A tryptophan on a surface loop meets binder side chains from several directions at this site on the target, a gamma-glutamylcyclotransferase AIG2-like domain-containing protein from Flavobacteriales. The binder is a 120-residue nanobody. All structures and changes in binding here come from prediction, not measurement.

Target: MIHYLFVYGTLLKDANNDMSKFLASQSECIGQGYFKGKLYQVSWYPGAIVSDKSSEKVYGSIFKLKDAETVFNVLDEYEGIGEQYPKPHLFKKEQIIAFLEDGSSIEASVYVYNREIKGLNRVESGDFLSTMN

Starting nanobody: QLQLVESGGGLVQPGGSLRLSCEASGFTDSSPNSAWYRQAPGKQRELVAFIRGSRFTNYADSVKGRFTISRDNAKNTVYLQMNSLRPEDTAIYYCIKEDLSNEDPVKIYWGKGTPVTVSS

A model of the two together, with the target as the first chain:
Amino acid sequence: MIHYLFVYGTLLKDANNDMSKFLASQSECIGQGYFKGKLYQVSWYPGAIVSDKSSEKVYGSIFKLKDAETVFNVLDEYEGIGEQYPKPHLFKKEQIIAFLEDGSSIEASVYVYNREIKGLNRVESGDFLSTMN
Amino acid sequence: QLQLVESGGGLVQPGGSLRLSCEASGFTDSSPNSAWYRQAPGKQRELVAFIRGSRFTNYADSVKGRFTISRDNAKNTVYLQMNSLRPEDTAIYYCIKEDLSNEDPVKIYWGKGTPVTVSS
């Protein structure tokens, strides 16, 4: 089974960090796009929620995974998912429909924010890279 | 109750090194994320480095290859090793940590800051 990953946060940053290098070695970026959702600023990192009925979009990149199980195991650790981390976990993995720039769509996994959003600032553009330092 | 205390700042010559420490107290959980920010006088605060999950690090372009973030969970302490310091690194350095001890809102705690001056 082919698995796709939607990335909208810190993983899109600098190619020289450990996680970006890992992702590059284990996947192929197939394009940029969006899913229907809302983006919030949690800390130095964003958190998105899925919102199929909203006109709002969360922009990012879509990756075709080589070994999905291996990648998801590493990403879970990166996102703070596991028995060693407090519950509720900061993020959870969900399936979404990603809309690519060429007009096509694809089902992809995404790590979405899993805690209370009340009081968080919206990233109204839906594009975390435009807010990065 | 929850506190972050930075230490290790000071005056250093260009090319020198400092090691910043950020000791956390009152936190009862294992947060997956920690970071260092810095702010020079009259400038906006900028993210310098973060550590995410158990071992994933990232650095601002301006410090890559010179700074190293690390963590000692047994001491509840995050470090920033700063080598090859430049006058442009002069700033107050702040650590931040998330409070995950309660189930709901993530709270972000900031330390008081430790000043670093690199004199030319």
């Amino acid at each position: 089974m082919i698995h796709y990953l939607f990335v909208y946060g810190t993983l899109l940053k600098d190619a020289n960090n450990d996680m970006s290098k890992f992702l590059a070695s284990q996947s192929e970026c197939i394009g940029q796009g969006y899913f229907k959702g809302k983006l919030y600023q949690v800390s130095w990192y964003p958190g998105a929620i899925v919102s199929d009925k909203s006109s709002e979009k969360v922009y990012g990149s879509i990756f075709k995974l080589k070994d999905a199980e291996t990648v998801f195991n590493v990403l879970d650790e990166y996102e703070g998912i596991g028995e060693q981390y407090p519950k509720p976990h900061l993020f959870k993995k969900e399936q979404i429909i990603a809309f690519l720039e060429d007009g096509s769509s694809i089902e992809a996994s995404v790590y979405v924010y899993n805690r209370e959003i009340k009081g968080l600032n919206r990233v109204e553009s839906g594009d975390f890279l435009s807010t990065m330092n | 109750q929850l506190q972050l205390v930075e230490s290790g700042g000071g005056l250093v010559q260009p090319g020198g090194s400092l090691r910043l420490s950020c000791e956390a107290s009152g936190f009862t959980d294992s947060s997956p994320n920690s970071a260092w920010y810095r702010q020079a006088p009259g400038k906006q605060r900028e993210l310098v480095a973060f550590i995410r999950g158990s071992r994933f690090t990232n650095y601002a372009d301006s410090v890559k290859g010179r700074f190293t973030i690390s963590r000692d969970n047994a001491k509840n302490t995050v470090y920033l090793q700063m080598n090859s310091l430049r006058p442009e690194d002069t700033a107050i350095y702040y650590c931040i940590k998330e409070d995950l001890s309660n189930e709901d809102p993530v709270k972000i705690y900031w330390g008081k800051g430790t000043p670093v001056t690199v004199s030319s």

Numbering is sequential along each chain, not an antibody scheme. The tryptophan, target W44, initially touches binder N33, A35, L47, F50 and I96. Nearby, CDR2 lies against the target's helical E77, Y78 and E79, while CDR3 reaches its loop residues L90 and R115. Each variant is made from and compared with the parent, the best design so far.

## Variant 1: L100D

With L100D in CDR3, predicted affinity falls sharply. Leucine nestles against target P86, L90 and R115, whereas aspartate only grazes P86. Binder P32 also loses target G80 and L90. Despite the nearby arginine, this patch seems to suit a hydrophobic side chain better than a short acid. L100 stays.

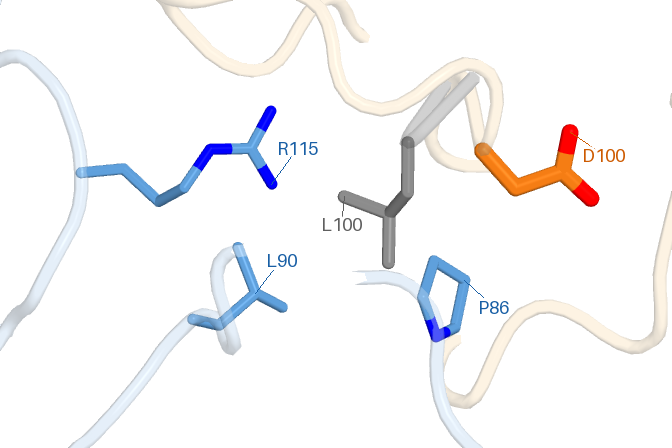
L100D beside target P86, L90 and R115, with the old side chain gray, the new one orange and target residues blue. The close-ups each come from a single predicted structure, whose polar contacts are dashed; a bond that most other predictions lack is treated as absent in the text.

## Variant 2: I108L

I108L, also in CDR3, leaves predicted affinity about level. Both isomers rest against target S43, so the placement of the branch appears unimportant. The parent keeps isoleucine.

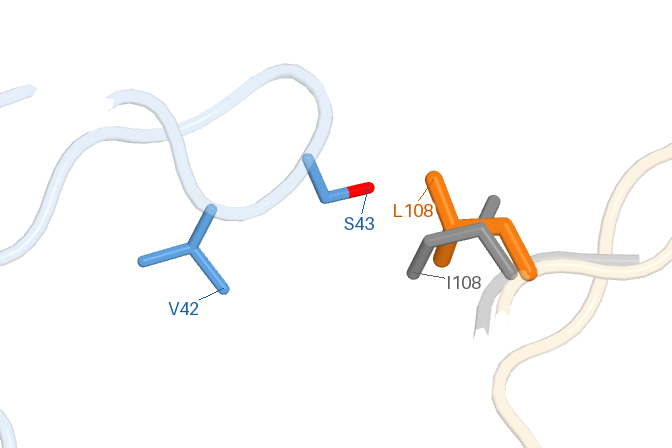
I108L with target V42 and S43.

## Variant 3: F50L

The CDR2 edit F50L makes predicted affinity fall. Phenylalanine spans target T10 and W44; leucine reaches only W44, and binder L47 loses touch with that tryptophan. A new hydrogen bond from binder R52 to target Y78 apparently cannot make up for the broad aromatic ring. F50 is retained.

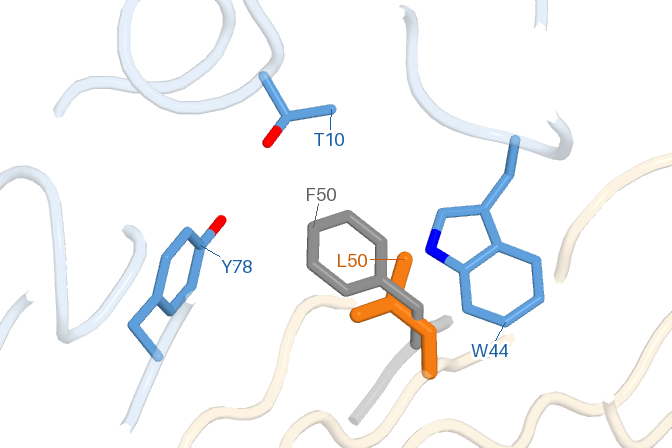
F50L with target T10, W44 and Y78.

## Variant 4: F56I

After F56I in CDR2, predicted affinity falls steeply. The ring lies across target M19, V74, E77 and Y78, all in helices, but isoleucine misses the hydrophobic M19 and V74. The binder shifts, gaining other CDR2 contacts while its P32 leaves target G80, Y85 and L90. F56 probably anchors the binder's orientation, and it stays.

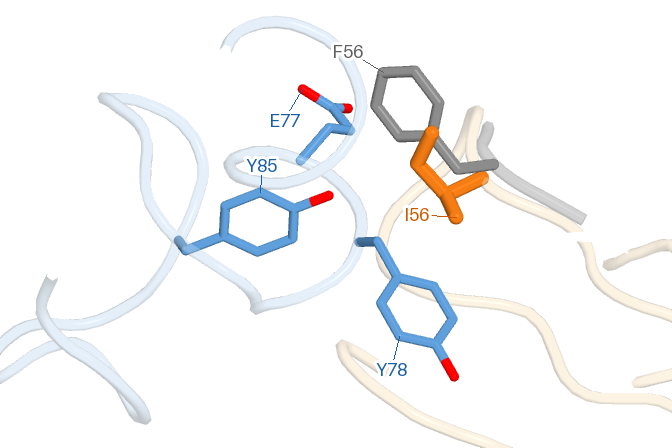
F56I near target E77, Y78 and Y85, with the old binder laid onto the new pose.

## Variant 5: R52G

R52G removes a CDR2 side chain, and predicted affinity falls a long way. Arginine hydrogen-bonds to target T10 and the Y78 backbone, leans on Y78 and forms a salt bridge with E79. The glycine variant cannot be placed reliably on the target, so its contacts are unknown. Losing that network is the likely cause, perhaps along with a floppier loop. The edit is dropped.

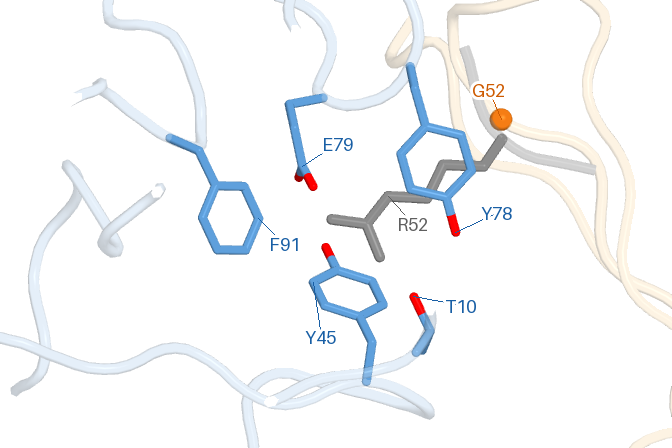
R52G with target T10, Y45, Y78, E79 and F91.

## Variant 6: S30F

In CDR1, S30F has little effect on predicted affinity. Serine only skims target Q84, Y85 and P86, and phenylalanine merely brushes P86. The added bulk seems to find nothing to grip, and serine remains.

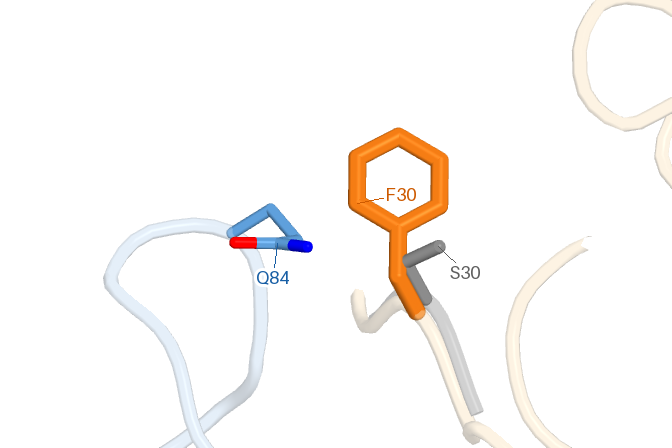
S30F near target Q84.

## Variant 7: D29T

With D29T in CDR1, predicted affinity rises. Both residues sit against target P86, so the contacts do not explain the gain. Possibly a neutral side chain with a methyl group suits the nonpolar proline ring better than a charged one does. This variant becomes the parent.

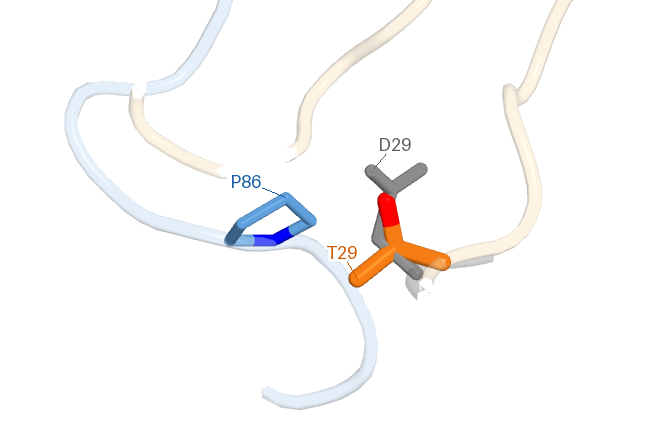
D29T beside target P86.

## Variant 8: P105E

P105E changes CDR3, and predicted affinity rises. In the parent, proline hardly reaches target E116 and K118; glutamate hydrogen-bonds to target R115 through its own backbone. Binder D104 trades packing against target E116 for a backbone-to-backbone hydrogen bond with it, and binder V106 settles against target L90 and Y113.

Proline restricts the backbone and lacks an amide hydrogen, so the benefit may owe more to removing it than to adding a charge. E105 is carried forward.

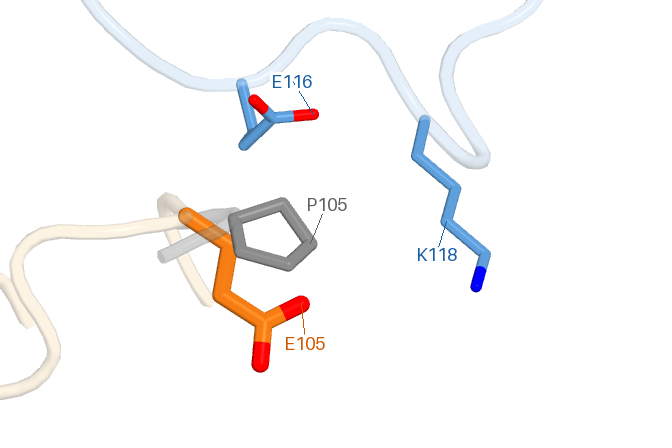
P105E with target E116 and K118.

## Variant 9: S54Y

The CDR2 edit S54Y brings a rise in predicted affinity. The parent's serine makes only glancing contact with target Y85, while tyrosine lies against it and hydrogen-bonds to the backbone of target Q84. Binder G53 and E98 gain hydrogen bonds to target Y85 and S43, respectively, although some packing elsewhere is lost. Tyrosine's ring and far-reaching hydroxyl plausibly suit this target loop. Y54 joins T29 and E105 in the parent.

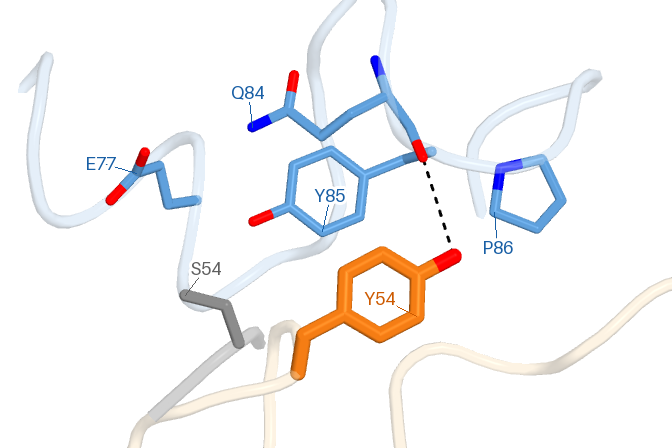
S54Y with target E77, Q84, Y85 and P86.

## Variant 10: D104K

D104K reverses a CDR3 charge, and predicted affinity holds steady. Either residue touches target E116 and makes the same backbone-to-backbone hydrogen bond with it, which may be why charge matters little. The parent is unchanged.

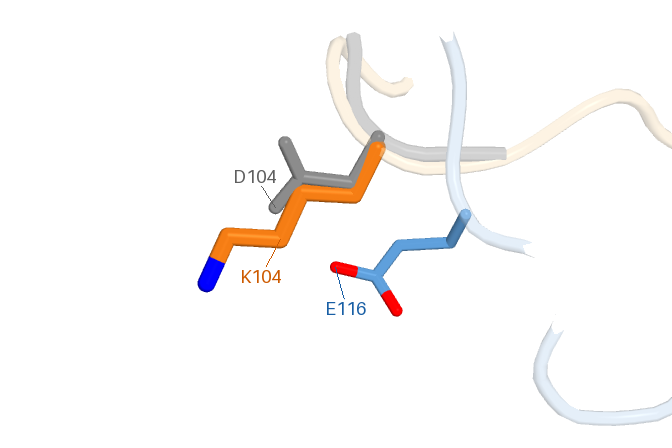
D104K beside target E116.

## Variant 11: R55N

With R55N in CDR2, predicted affinity falls. Arginine forms a salt bridge with target E77, but the shorter, neutral asparagine finds no lasting partner. Binder G53 also loses its hydrogen bond to target Y85. Reach and positive charge probably both count here, and R55 stays.

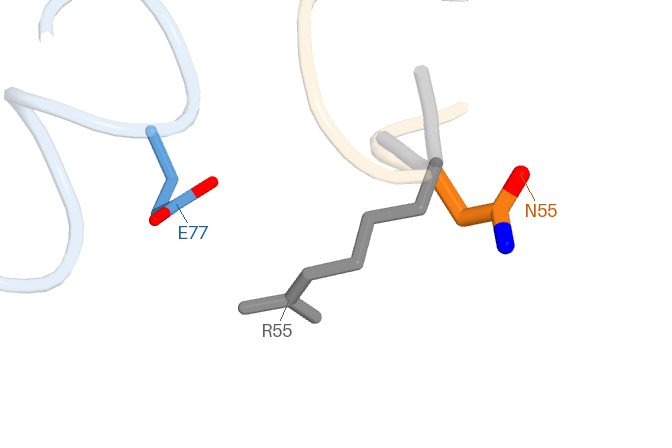
R55N beside target E77.

## Variant 12: N58D

N58D in CDR2 leaves predicted affinity much as it was. Aspartate keeps the contact with target N17 and adds a hydrogen bond to it, while binder F50 loses target T10. These changes may offset each other. The edit is not kept.

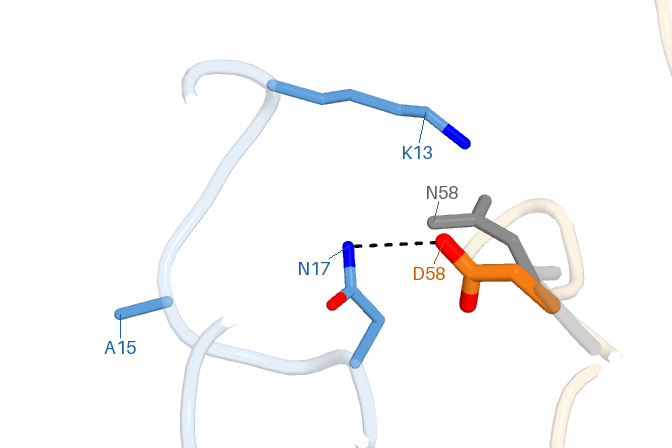
N58D with target K13, A15 and N17.

## Variant 13: E98D

E98D shortens a CDR3 acid, with no clear change in predicted affinity. The hydrogen bond to target Y45 survives, but packing against that ring and the bond to target S43 go. Binder I96 regains target W44, perhaps compensating. The parent keeps glutamate.

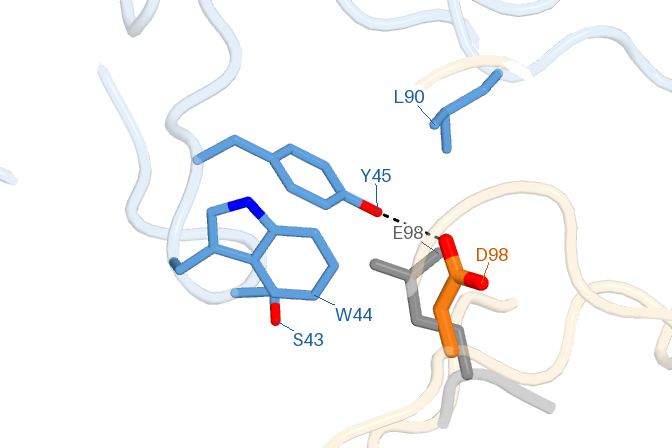
E98D with target S43, W44, Y45 and L90.

## Variant 14: E103P

After E103P in CDR3, predicted affinity is essentially unchanged. Proline touches target P88 as glutamate does, suggesting that this contact needs no acid. E103 remains.

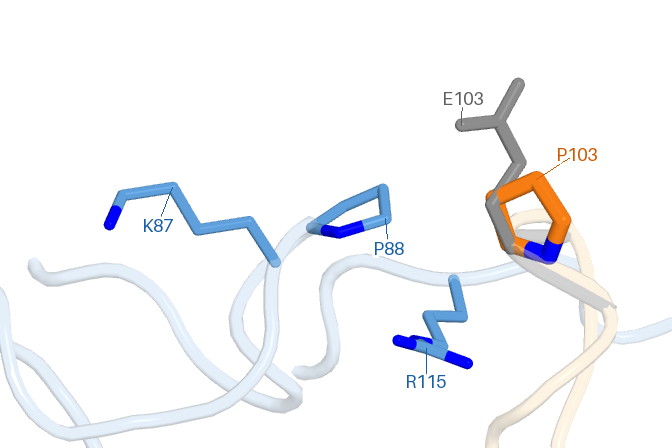
E103P with target K87, P88 and R115.

## Variant 15: N33W

N33W enlarges a CDR1 side chain, and predicted affinity falls sharply. Asparagine fits against target W44 and Y45 and hydrogen-bonds to Y45. Tryptophan additionally reaches target E79, L90 and F91, but gives up that bond, and binder G53 loses its bond to target Y85. The wider contact may reflect crowding more than a good fit. The edit is discarded.

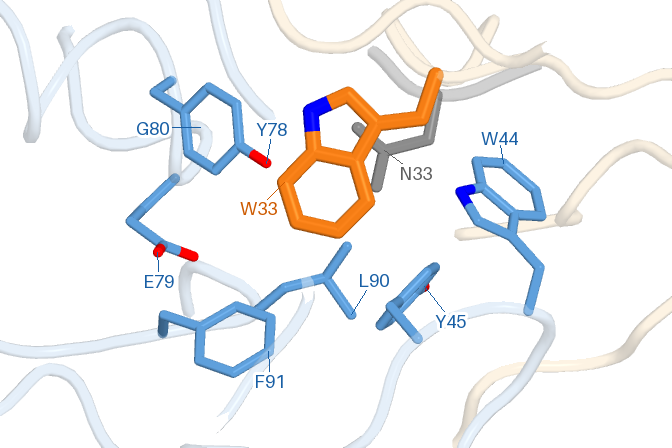
N33W among target W44, Y45, E79, L90 and F91.

## Variant 16: E103K

With E103K in CDR3, predicted affinity stays about the same. Lysine rests against target P88, just as glutamate and proline do, so the position appears indifferent to charge. The parent stands.

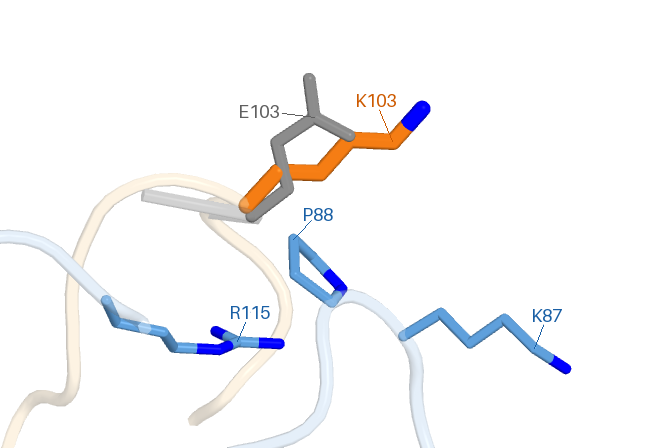
E103K with target K87, P88 and R115.

## Variant 17: N33P

N33P in CDR1 produces a large fall in predicted affinity. Proline keeps target W44 but loses Y45 altogether. Binder P32 leaves target Y85 and P86, and binder R52 loses its hydrogen bond to target T10. Proline and tryptophan both forfeit the Y45 hydrogen bond and disturb neighboring contacts, suggesting that asparagine's polarity and shape matter together. N33 stays.

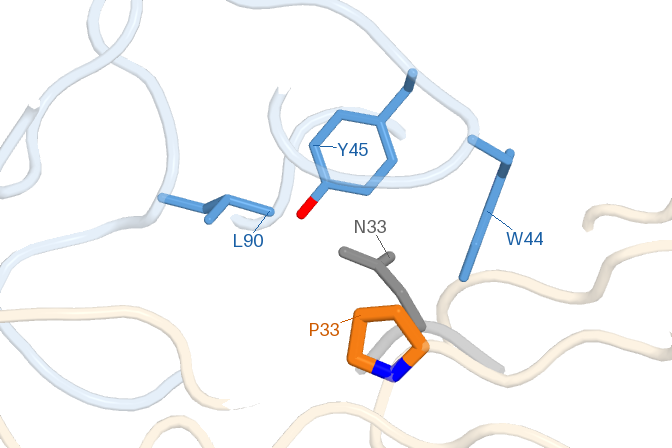
N33P with target W44, Y45 and L90.

## The design and its target

The best design of the series carries D29T/S54Y/P105E. Its predicted affinity is far above that of the start, and its interface is modelled with confidence.

Final nanobody: QLQLVESGGGLVQPGGSLRLSCEASGFTTSSPNSAWYRQAPGKQRELVAFIRGYRFTNYADSVKGRFTISRDNAKNTVYLQMNSLRPEDTAIYYCIKEDLSNEDEVKIYWGKGTPVTVSS

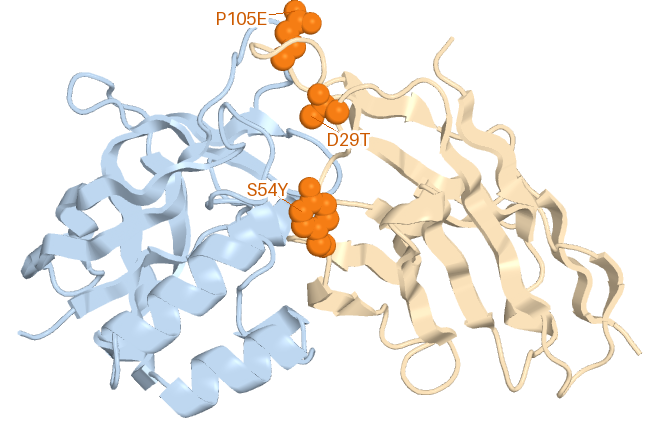
The whole final complex, with the target pale blue, the binder pale orange and side chains that differ from the start as orange spheres.

Around target W44 and Y45, the predictions favor a compact, hydrogen-bonding asparagine at binder position 33 and an aromatic ring at 50. Facing the target's helical residues, they favor arginines at binder 52 and 55 to pair with target E79 and E77, and phenylalanine at binder 56 to reach target M19 and V74.

Along the target loop from Q84 to L90, the preferred binder residues are neutral threonine at 29, tyrosine at 54 and hydrophobic leucine at 100. Glutamate is favored over proline at binder 105, probably because it lets the CDR3 backbone bond to target R115 and E116.

Binder positions 30, 58, 98, 103, 104 and 108 tolerate the edits tried, without predicted gain. The predictions argue against trimming the binder's rings at 50 and 56, removing its arginines at 52 and 55, placing a short acid at 100, or putting tryptophan or proline at 33.